The target is the molybdopterin synthase sulfur carrier subunit from Chloroflexota.

Target sequence: MHLPAFCTPFGIIGGHQPPSRRVVLNITLRLFAGYRERVGQSVLELTMPDGATVGSVAQMVFERYPGLIGTPNALVIAVNQEYQQHDYALSDGDEVALIPPVSGGRDD

Starting nanobody, numbered sequentially along the chain: QVQLVESGGGLVQAGGSLRLSCAASGSTLSANWMGWYRQAPGKQRDFLAVIFGGGSTEYADSVKGRFTISRDNAKNTAYLQMNSLKVEDTAVYYCAALYPFNPRGAYWGQGTQVTVSS

Folding the sequences together gives this model.
Amino acid sequence: MHLPAFCTPFGIIGGHQPPSRRVVLNITLRLFAGYRERVGQSVLELTMPDGATVGSVAQMVFERYPGLIGTPNALVIAVNQEYQQHDYALSDGDEVALIPPVSGGRDD
Amino acid sequence: QVQLVESGGGLVQAGGSLRLSCAASGSTLSANWMGWYRQAPGKQRDFLAVIFGGGSTEYADSVKGRFTISRDNAKNTAYLQMNSLKVEDTAVYYCAALYPFNPRGAYWGQGTQVTVSS
Repeated sequence: MHLPAFCTPFGIIGGHQPPSRRVVLNITLRLFAGYRERVGQSVLELTMPDGATVGSVAQMVFERYPGLIGTPNALVIAVNQEYQQHDYALSDGDEVALIPPVSGGRDD
Repeated sequence: QVQLVESGGGLVQAGGSLRLSCAASGSTLSANWMGWYRQAPGKQRDFLAVIFGGGSTEYADSVKGRFTISRDNAKNTAYLQMNSLKVEDTAVYYCAALYPFNPRGAYWGQGTQVTVSS
């Protein structure tokens, strides 16, 4: 009797063999200016379902924190420092920045 | 402490339907999202469907048009209506949810078995 290389006394090898899809996504959300003030943090760690998009994050944040400036479906959002459309699919570890509609060229 | 309990699984003939329920207890707040996953023997757990607090939904391509997710916020319960079931839908079905007070920690149910016979 022999078993596949991934059958060990500990079961499946940690579940991190390169699956094409993760079960849940761990996202880092960055908040600036008035968003940071309203939420009270500049960085949030969020767990999102597989299949979540940029738009999903925006909707969820506005539901949790009513009164943020703007509308979630029109918000400018960057993923890993690149602007993305709201239907962009997120990956585990993505860094998502919500960019409020403020003047100026200082985004740091 | 939030607990999720799935129900509604069982044995069903191919072409048939089942409705799964996921009841959440231990929180008066509505989940930011509730979702359904499944795991067939020897496979990784796969995403099926999610519903967000605002009512928007997303589906895996493999179940679009056959499965419908819904939620009752007053009961903290999510549902998965599964129609036109196929033998390959046989799996343990898991509910998951994320709550505002713990944005990093999804909660998972224990799973409910769905077996589709030909």

All structures and binding effects here are computed predictions, not experimental measurements.

What does W33V/V50M do in the nanobody's CDR1 and CDR2?

Prediction: It underperforms the starting design in silico by a wide margin. Binder Trp33 lies against target Thr47, Met48 and Pro49 and hydrogen-bonds to the Thr47 backbone, while binder Val50 touches Pro49. The variant has no reliable placement, perhaps because valine lacks tryptophan's broad ring and hydrogen-bond donor. The start remains the incumbent.

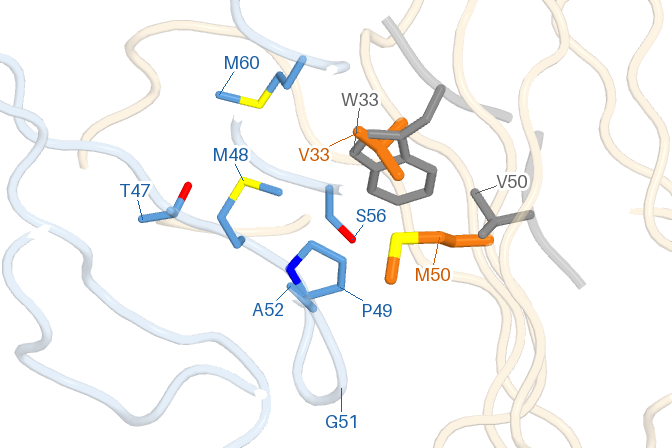
W33V/V50M near target Thr47, Met48 and Pro49, with old side chains gray, new ones orange and target residues blue. In every panel, a dashed line is a polar contact in that particular model; the text follows the consensus of the predictions, so the two can differ.

How does N32D/L98M fare in CDR1 and CDR3?

Prediction: The pair outperforms in silico and becomes the incumbent. Binder Asp32 keeps asparagine's contact with target Met60 and adds a salt bridge to Arg64, a plausible source of the gain. Met98 retains leucine's contact with target Thr47 but not Met60, and binder Pro103 and Arg104 lose their hold on target Glu45 and Thr47.

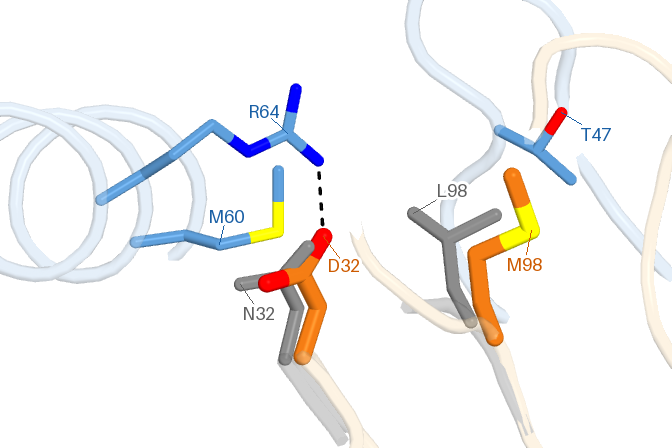
N32D/L98M with target Thr47, Met60 and Arg64.

What follows from W33Y/G105N?

Prediction: This step underperforms heavily in silico and is dropped. Binder Gly105, in CDR3, only grazes target Thr47, whereas Trp33 covers Val24, Met48 and Pro49. The variant cannot be placed with confidence. Tyrosine is aromatic, but may not reproduce tryptophan's shape or its bond to Thr47.

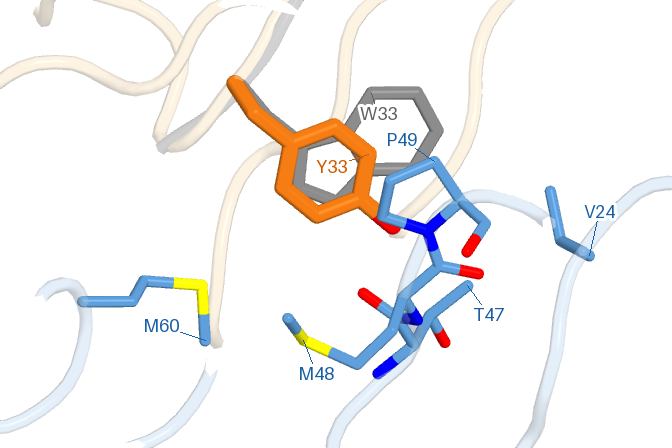
W33Y laid onto the earlier pose, with target Val24, Thr47, Met48 and Pro49.

What about F52K/G53N in CDR2?

Prediction: In silico it underperforms severely, so the incumbent stays. Binder Phe52 rests on target Met48, Pro49, Ser56 and Met60, and Gly53 brushes Glu63. No dependable complex emerges afterward; a charged lysine probably suits this largely nonpolar patch poorly.

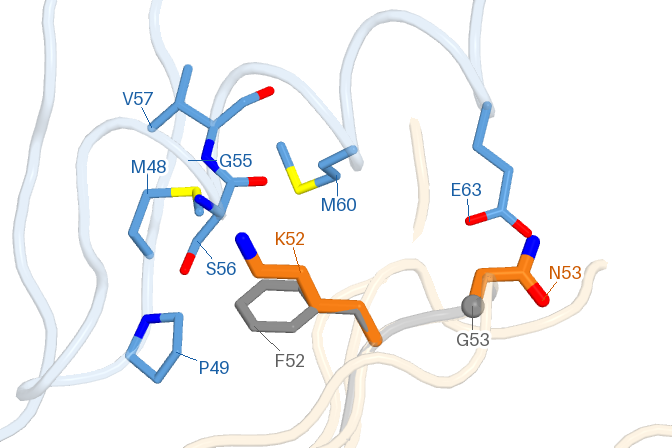
F52K/G53N laid onto the earlier pose, with target Met48, Pro49, Ser56, Met60 and Glu63.

How does W33M/E58Y compare?

Prediction: It greatly underperforms in silico and is discarded. Binder Glu58, in CDR2, only skims target Gly51, Thr53 and Ser56, so the loss of Trp33 seems likelier to explain the variant's uncertain placement. Methionine is hydrophobic, but its side chain cannot donate the hydrogen bond to target Thr47.

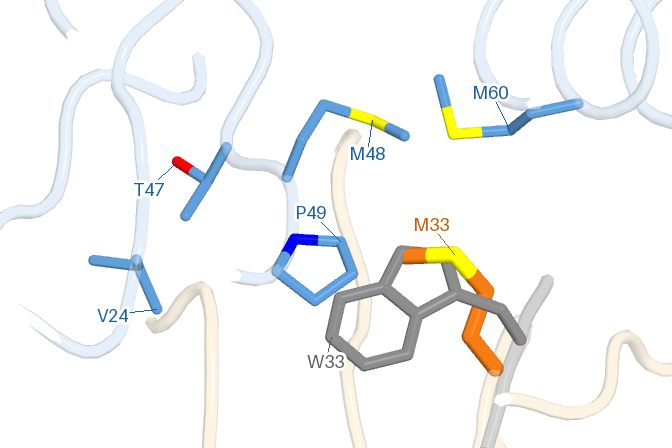
W33M with target Val24, Thr47, Met48 and Pro49.

What does G105F do alone in CDR3?

Prediction: This change outperforms in silico and is kept. Where glycine hardly meets target Thr47, binder Phe105 hydrogen-bonds to it through the backbone. The pose shifts: binder Pro100 reaches target Arg64, Pro103 regains its backbone bond with Thr47, and Arg104 returns to Glu45, although Met98 leaves Thr47. Phenylalanine may help by shaping the loop, as it is less flexible than glycine.

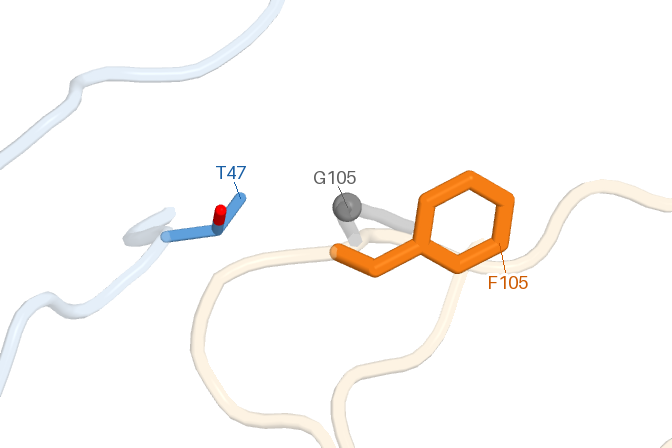
G105F beside target Thr47.

What is the effect of L29S/F52Y?

Prediction: The variant outperforms in silico and takes over as incumbent. Binder position 29, in CDR1, has no lasting target contact either way. Tyr52 keeps a ring against target Met48 and Ser56, trading Pro49 for Met60. Nearby, binder Gly54 and Glu58 gain hydrogen bonds to target Glu63 and Ser56, respectively, suggesting a better-seated CDR2.

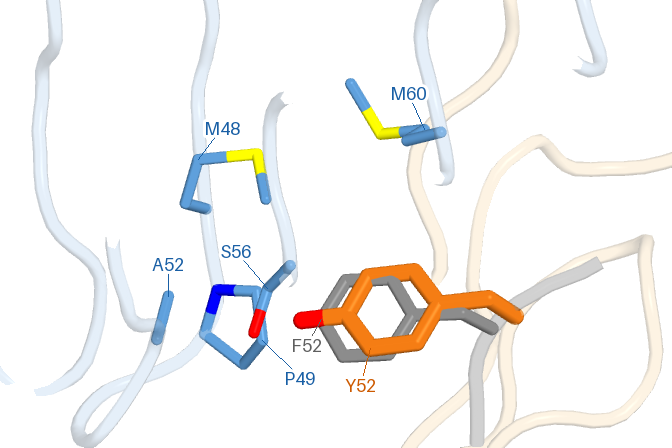
F52Y with target Met48, Pro49, Ser56 and Met60.

Where does D32N/Y52F/P103V lead?

Prediction: It underperforms sharply in silico and is set aside. Binder Asn32 still meets target Met60, Phe52 adds Pro49, and Val103 keeps the Thr47 backbone bond while touching Leu46. These contacts do not explain the drop, though losing aspartate's charge or proline's rigidity could matter.

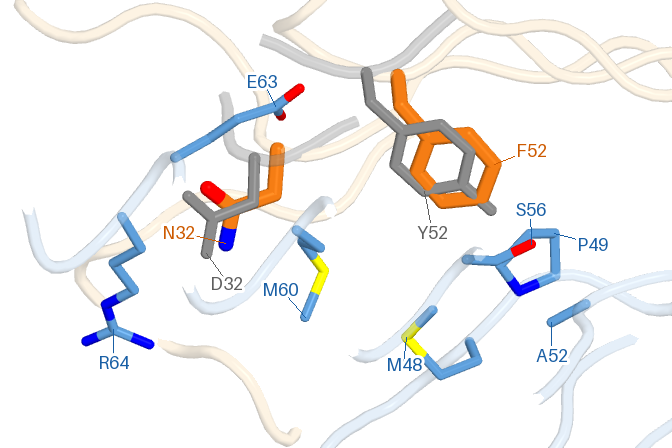
D32N/Y52F with target Met48, Pro49, Ser56, Met60 and Arg64.

What happens with S29L/M98L?

Prediction: Restoring both leucines underperforms in silico, and the incumbent stands. Binder position 29 still has no persistent partner. Met98 now spans target Thr47 and Met60, while Leu98 reaches only Thr47. Methionine's longer, flexible chain may fit this pose better, but neither change is isolated.

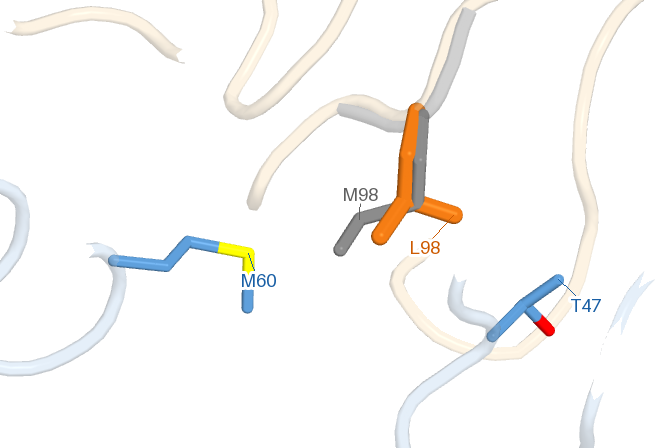
M98L with target Thr47 and Met60.

How does D32I/W33F/Y52L perform?

Prediction: The trio underperforms badly in silico and is not kept. All three original binder residues sit at the interface: Asp32 on target Met60, Trp33 along Thr47 to Pro49, and Tyr52 on Met48, Ser56 and Met60. The replacements yield no trustworthy pose, suggesting that hydrophobicity alone is insufficient.

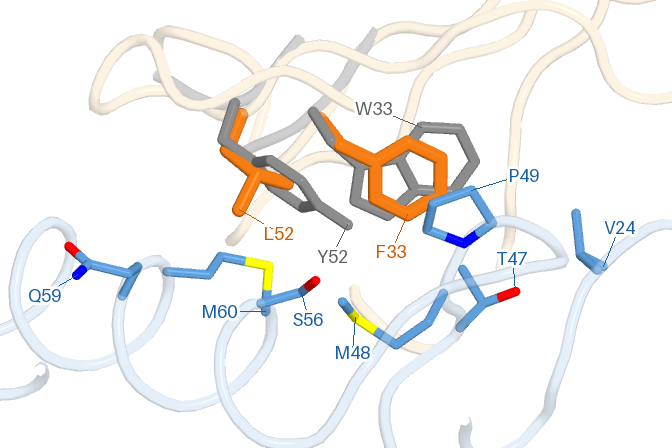
W33F/Y52L laid onto the earlier pose, with target Thr47, Met48, Pro49, Ser56 and Met60.

What comes of Y52F/P100E?

Prediction: It underperforms in silico, leaving the incumbent in place. Binder Phe52 trades target Met60 for Pro49, and Glu100 scarcely reaches Arg64, which proline rests against, despite their opposite charges. Binder Phe101 gains target Leu44, Met60 and Arg64, but that apparently cannot offset the lost hydrogen bonds from binder Glu58 to Ser56 and Pro103 to Thr47.

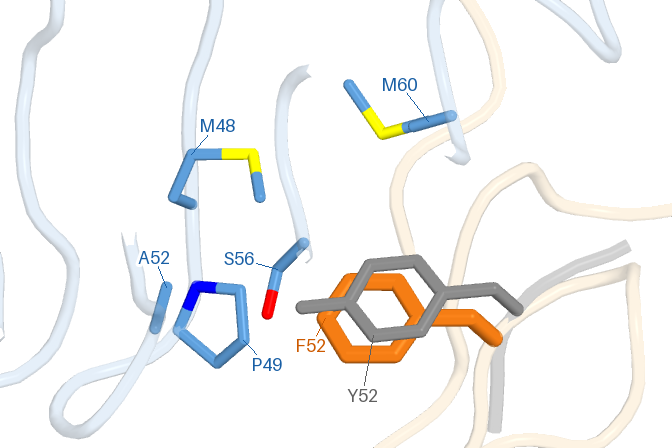
Y52F with target Met48, Pro49, Ser56 and Met60.

What does D32G/Y52L/P103I bring?

Prediction: This step underperforms by a long way in silico and is rejected. In a shifted pose, binder Gly32 only grazes target Met60 and Glu63, Leu52 exchanges Met48 for Gln59, and Glu58 loses its bond to Ser56. Ile103 keeps the Thr47 bond and adds target Leu44 and Leu46, seemingly too little to compensate.

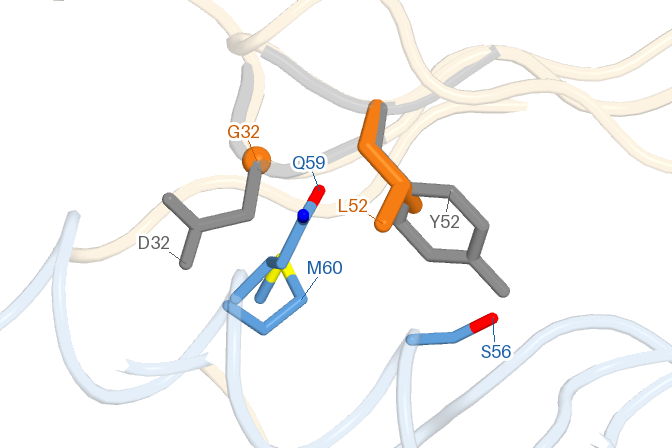
D32G/Y52L with target Ser56, Gln59 and Met60, the old binder laid onto the new pose.

How does A31P/G53R/Y99D, one change per CDR, turn out?

Prediction: It outperforms in silico and becomes the incumbent. Binder positions 31 and 99 make no sustained target contact before or after. Gly53 brushes target Glu63, whereas Arg53 sits near Arg64, a normally unfavorable pairing of like charges. The gain may be indirect: binder Pro100 swaps packing against Arg64 for a backbone hydrogen bond, and Pro103 gains target Leu46 and Arg64.

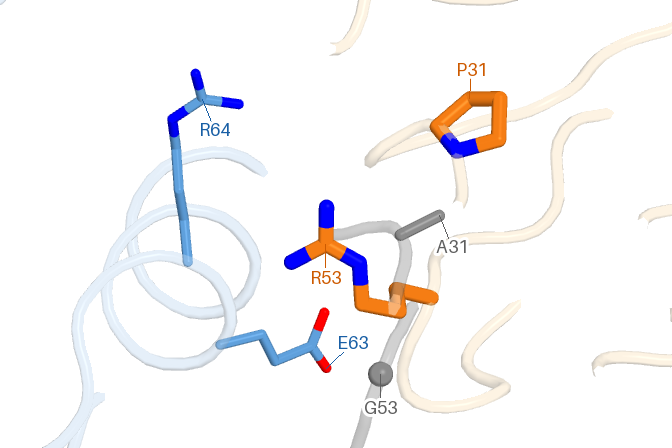
A31P/G53R with target Glu63 and Arg64.

What is the result of Y52N/P100V/R104K?

Prediction: In silico the variant underperforms drastically and is abandoned. It replaces binder Tyr52 on target Met48, Ser56 and Met60, Pro100 at Arg64, and Arg104 along Glu45, and no convincing pose remains. Backbone bonds could in principle survive such swaps, so the missing ring or an altered loop shape may be responsible.

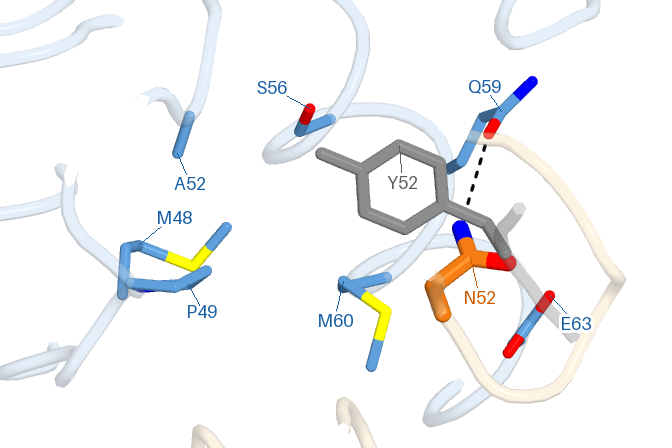
Y52N with target Met48, Ser56 and Met60.

What does M98S/P103A do in CDR3?

Prediction: It strongly underperforms in silico, and the incumbent holds. Binder Ser98 gives up methionine's contacts with target Thr47 and Met60. Ala103 keeps the Thr47 backbone bond but loses Leu46 and Arg64. As the pose moves, binder Arg104 gains a bond to Thr47 and Pro100 loses its bond to Arg64. The smaller side chains probably leave this surface underfilled.

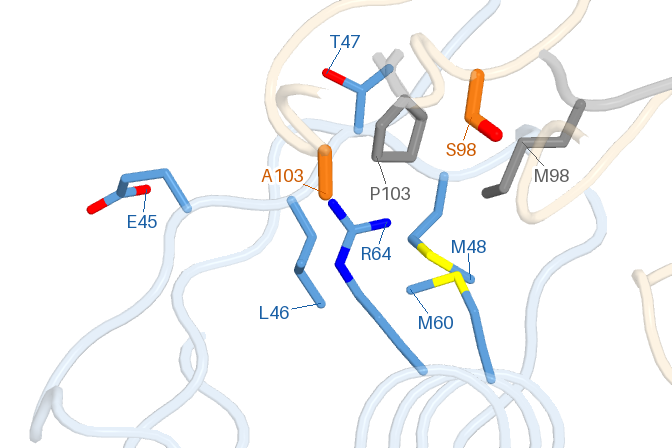
M98S/P103A with target Leu46, Thr47, Met60 and Arg64.

How does W33L/R53S/F105L fare?

Prediction: The combination underperforms steeply in silico and goes no further. Binder Arg53 is close to target Arg64 and Phe105 now just skims Thr47, while Trp33 covers Thr47 to Pro49. Although serine removes a like charge, the variant finds no secure placement, plausibly because leucine cannot stand in for tryptophan.

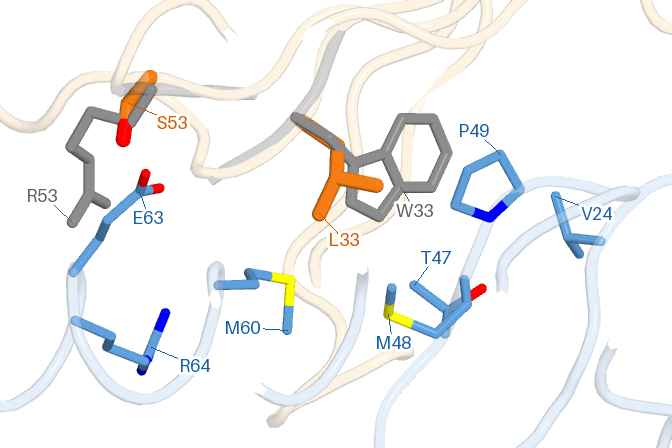
W33L/R53S laid onto the earlier pose, with target Thr47, Met48, Pro49 and Arg64.

What does W33Q do by itself?

Prediction: It underperforms in silico by a large margin and is not adopted. Glutamine can donate a hydrogen bond, but lacks the ring that binder Trp33 lays over target Thr47, Met48 and Pro49. This single change leaves no credible pose, supporting the inference that tryptophan's loss hurts the other position 33 variants too.

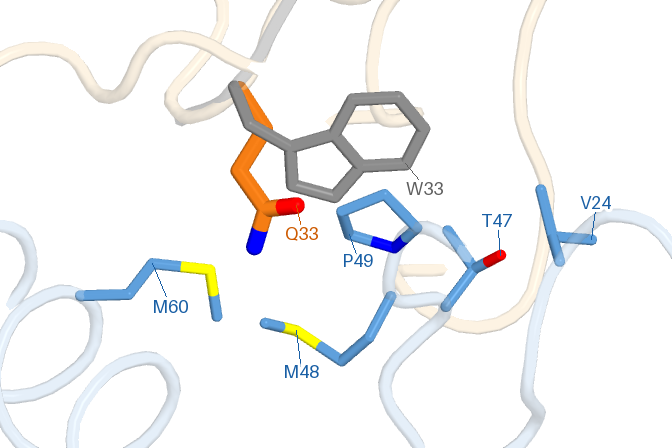
W33Q laid onto the earlier pose, with target Thr47, Met48 and Pro49.

The best design carries L29S/A31P/N32D/F52Y/G53R/L98M/Y99D/G105F. It far outperforms the start in silico, with a confidently predicted interface.

Final sequence: QVQLVESGGGLVQAGGSLRLSCAASGSTSSPDWMGWYRQAPGKQRDFLAVIYRGGSTEYADSVKGRFTISRDNAKNTAYLQMNSLKVEDTAVYYCAAMDPFNPRFAYWGQGTQVTVSS

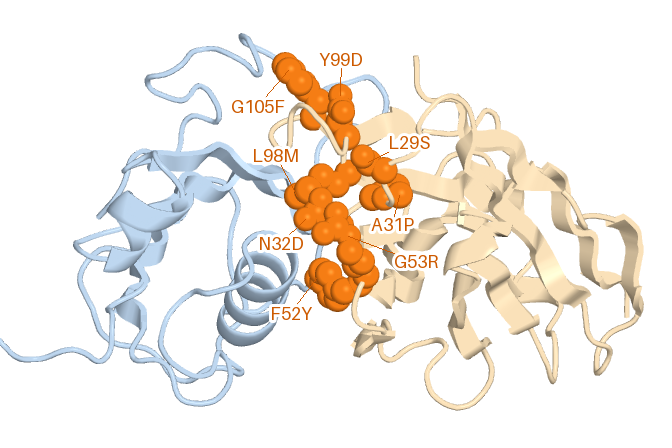
The final complex, with the target pale blue, the binder pale orange and side chains that differ from the start as orange spheres.

What does this target want from a binder?

The predictions favor tryptophan at binder position 33, covering target Thr47 to Pro49 and bonding to the Thr47 backbone. They also favor an aromatic ring at 52, preferably tyrosine, against Met48, Ser56 and Met60; aspartate at 32, opposite Arg64; and methionine at 98, between Thr47 and Met60. These last three preferences come from combined changes and are less certain.

In CDR3, the favored loop keeps binder Pro100, Pro103 and Arg104, whose backbones bond to target Arg64, Thr47 and Glu45, respectively, and has phenylalanine rather than glycine at 105. Binder Gly54 and Glu58 add hydrogen bonds to the target helix, while framework Tyr37, Arg45 and Trp108 gather around target Val23.

The predictions argue against replacing binder Trp33, putting nonaromatic residues at 52, removing the charge at 32, or shrinking 98 and 103 together. Extra hydrophobic contacts do not by themselves signal a better design.